User: A histidine on a loop of my target, a bacterial translation elongation factor-like protein, sits between the chains of an antibody Fv. What surrounds it?

Target: MEIFLGKIKNFYAHIPAIIVELEENLKIGDKIVVKKKNGEERFKQVVESMEIERKKIQEAKAGSEVAILVIGKAKKDDLVYKIIE

Starting Fv: VH: EVQLQESGPSLVKPSQTLSLTCSVTGDSTEAAAWSWIRKFPGNKLEYMGYIADIGRTGYHPSLKSRISITRDTSKNQHYLQLSSVTTEDTATYYCANYFLDYWGEGTLVTVSA VL: DIVLTQSPATLSVTPGDSVSLSCRASQSVDDELHWYQQKSHESPRLLIKYASILMSGIPSRFSGSGSGTDFTLSINSVETEDFGMYFCQQDNSEFLTFGGGTKLEIK

Predicted complex (target, then binder):
Amino acid sequence: MEIFLGKIKNFYAHIPAIIVELEENLKIGDKIVVKKKNGEERFKQVVESMEIERKKIQEAKAGSEVAILVIGKAKKDDLVYKIIE
Amino acid sequence: EVQLQESGPSLVKPSQTLSLTCSVTGDSTEAAAWSWIRKFPGNKLEYMGYIADIGRTGYHPSLKSRISITRDTSKNQHYLQLSSVTTEDTATYYCANYFLDYWGEGTLVTVSA
Amino acid sequence: DIVLTQSPATLSVTPGDSVSLSCRASQSVDDELHWYQQKSHESPRLLIKYASILMSGIPSRFSGSGSGTDFTLSINSVETEDFGMYFCQQDNSEFLTFGGGTKLEIK
């Protein structure tokens, strides 16, 4: 089951990393999938690193703007989902 | 309030290894990744690479045979090593966060016989 | 590698003048183009992210525009504290690069 987390606001290609304003809670260890706007999957991963306002965190609540280290290329306006098994 | 400060020798001889330390202090000393950048005489900036707290590194292709970026999270420090230096490695070296919006003061390293 | 070409290399102006600095990318970087200021004896300072988003605390006389390959940093009514180097930077590929810089100096 996939729960929508938000759109990518920014992408830092050299790391890579994404910025997302969360619509749902997210924590280290959760699984996410990043999709193109058309629904095509780019990649899946476990969340291993998050920051709010340049501070590392373990948990983020809905409404937070978070930076997430990712394993693949993404773009602004891509869709991010939390995977619940 | 995050402060970054580079430290290390200001003079290095050709063929030696350049070694620098970045010390992070202030309110937010933990970040997901840290970067090294250098500025050559003539104002050319070069992104050298990063180290992420999850253990991932990324290096500029022109440097990857000579560069090592490591960290000691218990000391809030990360380190740059650049081996086999030449006079072309003379530059001001900066550490920064991976957003590149917090930079250290920079340290000039001169490579000269 | 994505090459960023800044022009002109030097701008000599009088305080109160308005200026535009150009940055051209060798291939599209979408809006992943950022602008930095570096004054003498200081570290680079991020002014504008994503081509046009002004960073907090940066005076409103600074603005950015462009997308794809052609980008402009504009300074309306240059003040004496604005003199120094200006760099563009892209992060659209795994190899982050900077432009060669534009020196803004007093006439």

Advisor: That is His14, met by H:Tyr47, L:Asp91 and L:Leu96. H: and L: mark the binder's heavy and light chains, target residues have no prefix, and numbering is sequential along each chain. No binder here has been made or tested; all structures and outcomes are predictions.

User: Is H:Y50N with L:S93D deleterious to binding?

Advisor: Yes, it is predicted to be deleterious. H:Tyr50 in CDR-H2 rests against Ile15 and hydrogen-bonds to its backbone, while L:Ser93 in CDR-L3 only grazes Ala13 and His14. The variant has no reliable pose, so losing the ring is just one possible cause.

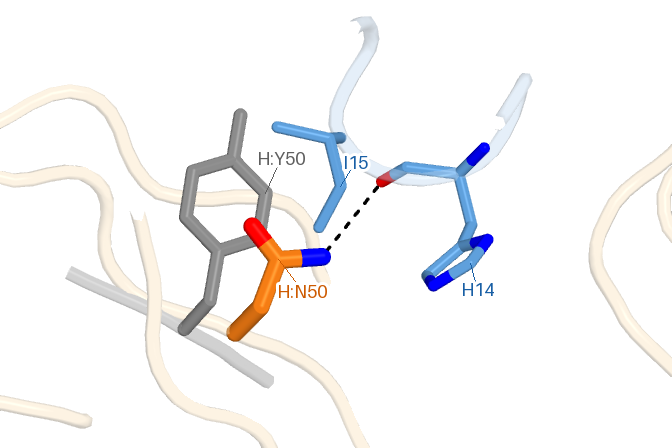
H:Y50N near His14 and Ile15, with the old side chain gray, the new one orange and target residues blue. The close-ups each come from a single predicted structure, whose polar contacts are dashed; the text goes by what most predictions agree on, which may be fewer bonds.

User: Is the binder improved by H:E30D with H:F99Y?

Advisor: It appears so: predicted binding improves, and both swaps carry forward. In CDR-H1, H:Asp30 forms a salt bridge with Lys56, which the glutamate hardly touches. In CDR-H3, H:Tyr99 keeps phenylalanine's contacts with Tyr12, Arg54 and Ala67, leaves Ile19, and takes over from H:Tyr98 in hydrogen-bonding to Glu51. Either swap could account for the gain.

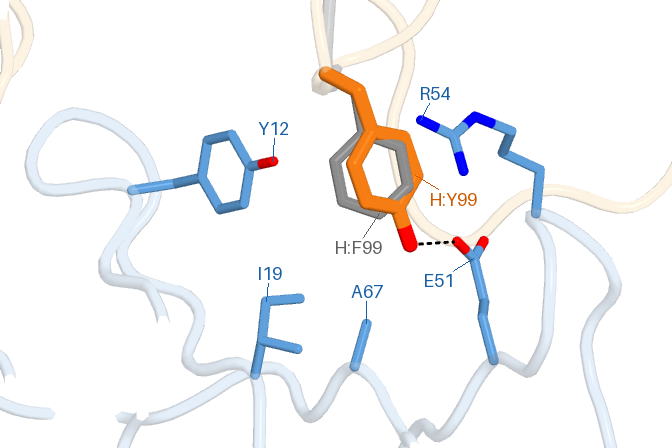
H:F99Y among Tyr12, Ile19, Glu51, Arg54 and Ala67.

User: True or false: H:R56K weakens the best design so far.

Advisor: True, predicted binding becomes much weaker. H:Arg56 in CDR-H2 hydrogen-bonds to the backbone of Ile15, Pro16 and Val70, whereas lysine reaches only Ile15. Arginine's broad guanidinium group probably spans carbonyls that an amine cannot.

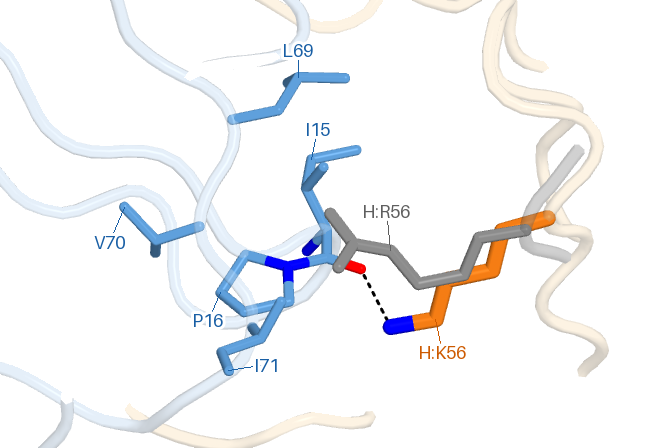
H:R56K beside Ile15, Pro16 and Val70.

User: Is H:R56W with L:E32F deleterious?

Advisor: Yes, severely so in the prediction. Tryptophan cannot reproduce arginine's array of hydrogen-bond donors, which may explain it, while L:Glu32 in CDR-L1 has only a glancing contact with Phe11 to lose. The new pose is too uncertain to interpret.

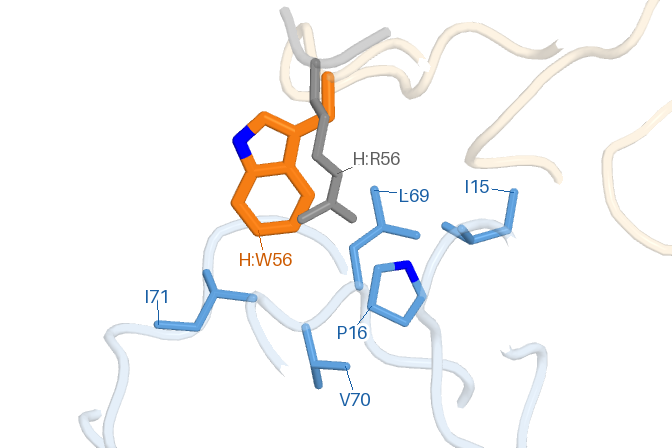
H:R56W laid onto the earlier design's pose, near Ile15, Pro16 and Val70.

User: Is the binder improved by H:A31G with L:E32I?

Advisor: It appears so, by a large predicted margin, and this becomes the best design so far. L:Ile32 settles against Phe11, plausibly because a nonpolar side chain suits that aromatic neighbor better than a carboxylate. In CDR-H1, H:Gly31 skims Glu51 and Lys56 just as alanine does, though its backbone freedom could also contribute.

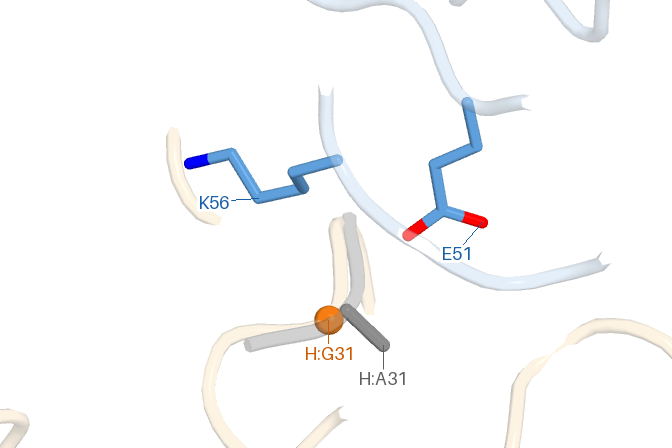
H:A31G near Glu51 and Lys56.

User: True or false: H:A32F makes it a weaker binder.

Advisor: True, it is predicted to be far weaker. H:Ala32 in CDR-H1 fits against Glu51 and Leu69, with a backbone hydrogen bond to Glu51. Phenylalanine keeps these and touches more of the target, including Ala17, Ser49 and Ala67. However, H:Tyr98 loses Ala17 and Leu69, and H:Tyr99 loses its bond to Glu51, suggesting that the ring crowds out CDR-H3.

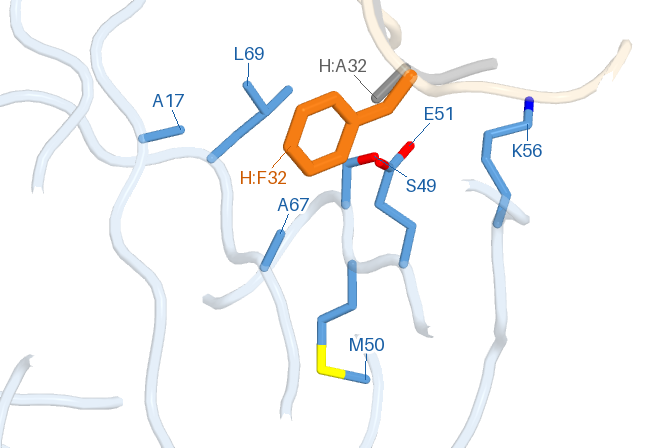
H:A32F among Ala17, Ser49, Glu51, Ala67 and Leu69.

User: Is H:Y50G with H:D53Q deleterious?

Advisor: Yes, computed binding falls sharply. These CDR-H2 swaps remove the ring lying on Ile15 and the charge that pairs H:Asp53 with Lys56. Either loss could matter, and there is no trustworthy pose to show the new contacts.

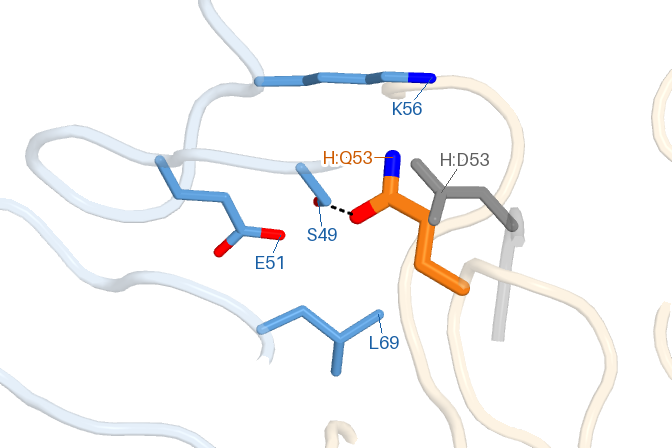
H:D53Q near Ser49, Glu51, Lys56 and Leu69.

User: Is the binder improved by H:S28W with H:Y99I?

Advisor: It appears not; predicted binding worsens greatly. H:Trp28 in CDR-H1 leans on Arg54 and Lys55, which serine only brushes. H:Ile99 keeps Tyr12 and Arg54 but gives up Ala67 and Glu51, while H:Tyr98 trades Ala17 and Leu69 for bonds to Glu51 and His14. The CDR-H3 disruption may outweigh the added packing, though neither swap is tested alone.

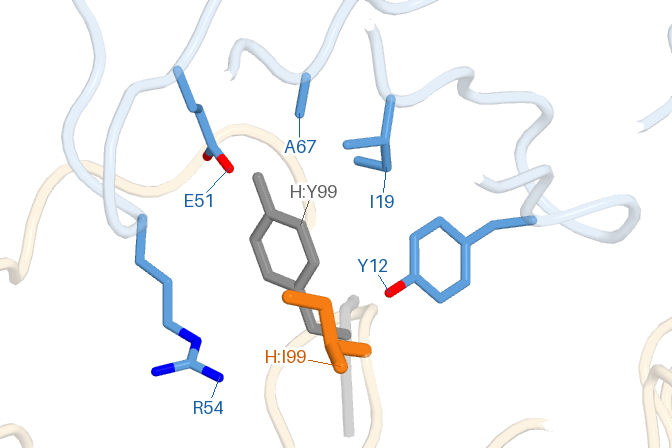
H:Y99I among Tyr12, Glu51, Arg54 and Ala67.

User: True or false: L:I32Q weakens binding.

Advisor: False, modelled binding becomes stronger, and the swap is kept. L:Gln32 preserves isoleucine's contact with Phe11 and adds a hydrogen bond to that residue's backbone. A neutral amide seems to offer both packing and a polar partner.

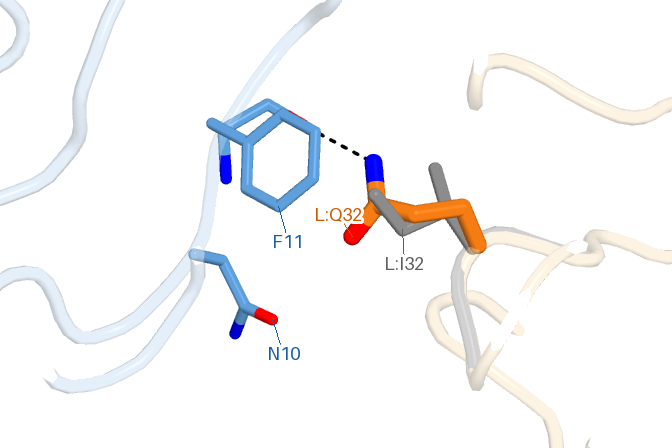
L:I32Q beside Asn10 and Phe11.

User: Is L:Y50I deleterious?

Advisor: No, it is predicted to be about neutral, and tyrosine stays. Either side chain at this CDR-L2 position rests on Asn10, so the ring seems dispensable. Nearby, L:Gln32 moves its hydrogen bond from Phe11 to Asn10, and L:Asp30 loses a salt bridge with Lys75.

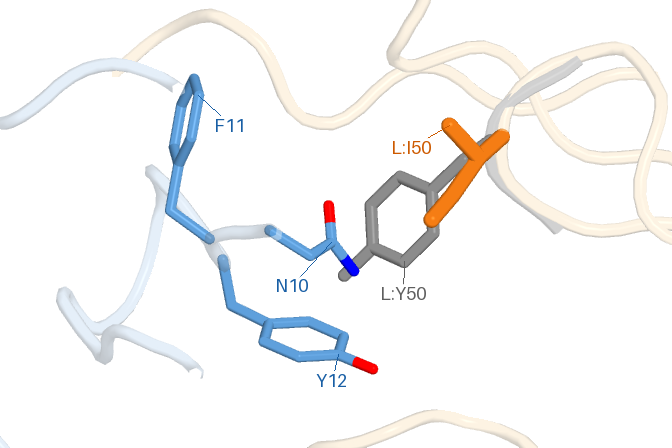
L:Y50I near Asn10, Phe11 and Tyr12.

User: Is the binder improved by L:D31E with L:Q32K?

Advisor: It appears not; expected binding is much worse. Before these CDR-L1 swaps, L:Asp31 pairs with Lys76 and L:Gln32 bonds to Phe11; afterward, the binder cannot be placed reliably. A new lysine near Lys76 might be repelled, or the longer acid might fit poorly.

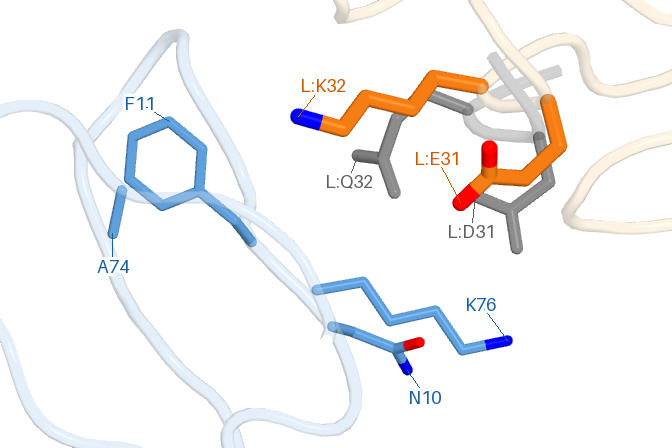
L:Q32K and L:D31E near Asn10, Phe11, Ala74 and Lys76.

User: True or false: H:Y99R makes it a weaker binder.

Advisor: True, far weaker by prediction. Arginine keeps Tyr12 and forms a salt bridge with Glu51, but loses tyrosine's packing against Ala67 and Arg54 and brings a positive charge close to the latter. Repulsion and poorer fit probably cost more than the bridge provides.

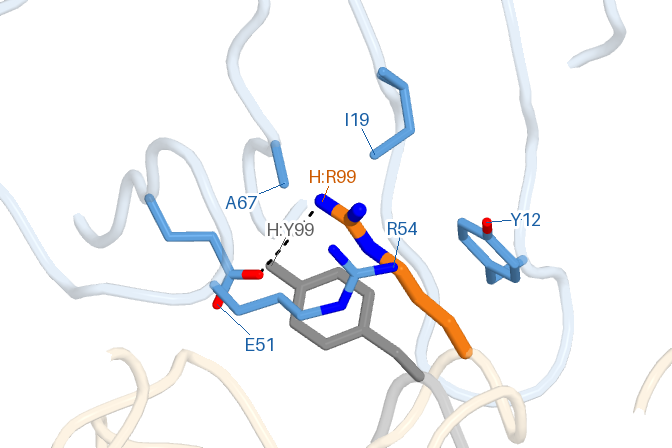
H:Y99R among Tyr12, Glu51, Arg54 and Ala67.

User: Is L:N92F deleterious?

Advisor: Yes, predicted binding declines. L:Asn92 in CDR-L3 lightly touches Phe11, Ala13 and Lys75, and phenylalanine grazes only Ala13, which explains little. The cost may be indirect: H:Tyr47 loses its hydrogen bond to His14, L:Gln32 its packing with Phe11, and L:Asp91 its contact with Tyr12.

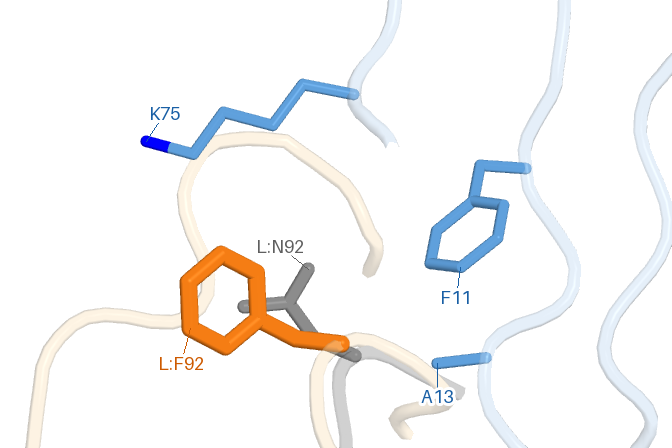
L:N92F near Phe11, Ala13 and Lys75.

User: Is the binder improved by L:D91G?

Advisor: It appears not; computed binding drops steeply. L:Asp91 in CDR-L3 lies along Tyr12, Ala13 and His14, hydrogen-bonding to the backbone of the latter two and to the histidine side chain. Glycine retains only a faint contact with Ala13, so the carboxylate likely anchors this loop.

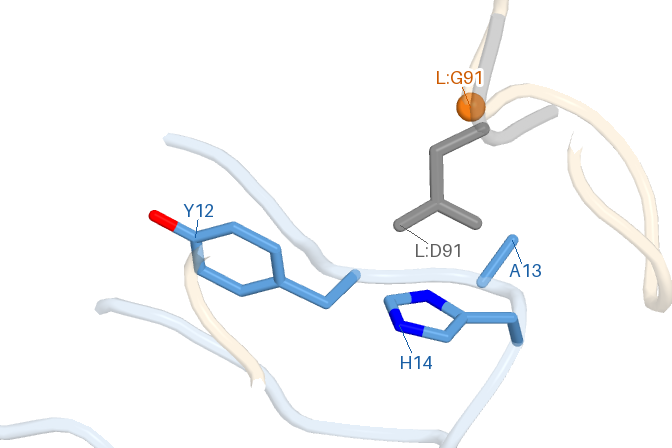
L:D91G beside Tyr12, Ala13 and His14.

User: True or false: H:G31H with L:D30N weakens binding.

Advisor: True, the predicted loss is large. L:D30N removes the CDR-L1 charge that pairs with Lys75, and histidine adds bulk where H:Gly31 skims Glu51 and Lys56. With the swaps combined and no dependable pose, the cause stays open.

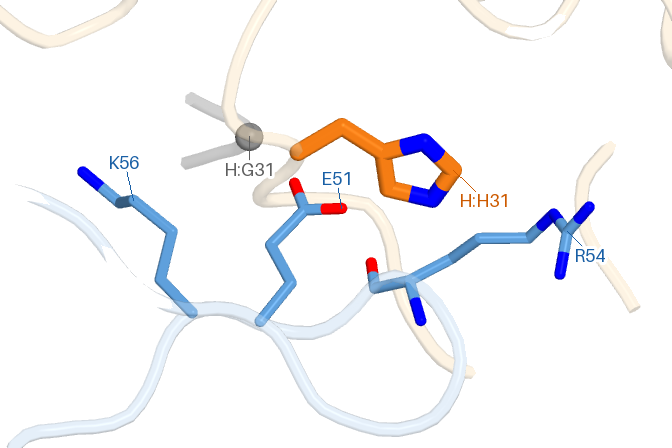
H:G31H near Glu51, Arg54 and Lys56.

User: Which design is best overall?

Advisor: The one carrying H:E30D, H:A31G, H:F99Y and L:E32Q, which is predicted to bind far better than the start and has a confidently modelled interface.

Final Fv: VH: EVQLQESGPSLVKPSQTLSLTCSVTGDSTDGAAWSWIRKFPGNKLEYMGYIADIGRTGYHPSLKSRISITRDTSKNQHYLQLSSVTTEDTATYYCANYYLDYWGEGTLVTVSA VL: DIVLTQSPATLSVTPGDSVSLSCRASQSVDDQLHWYQQKSHESPRLLIKYASILMSGIPSRFSGSGSGTDFTLSINSVETEDFGMYFCQQDNSEFLTFGGGTKLEIK

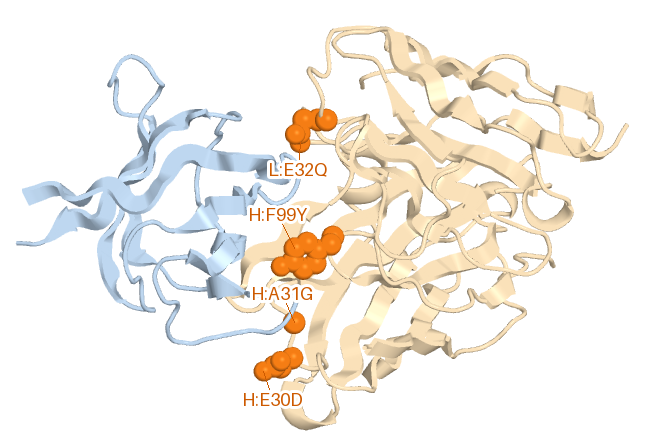
The final complex, with the target pale blue, the binder pale orange and side chains that differ from the start as orange spheres.

User: What does this target want from a binder?

Advisor: The predictions favor side chains that hydrogen-bond to its exposed backbone: L:Asp91 at Ala13 and His14, H:Arg56 at Pro16 and Val70, and L:Gln32 at Phe11. They also favor an uncharged aromatic, H:Tyr99, between Glu51 and Arg54, and a small H:Ala32 that leaves H:Tyr98 room against Ala17 and Leu69.

Support is less direct, coming from paired swaps, for H:Tyr50 on Ile15, a tiny H:Gly31, and the acids H:Asp53, L:Asp30 and L:Asp31 facing Lys56, Lys75 and Lys76. L:Tyr50 tolerates isoleucine.

The predictions argue against bulky rings replacing H:Ala32 or L:Asn92, positive charge beside Arg54, and trimming the side chains that grip the backbone, even from arginine to lysine.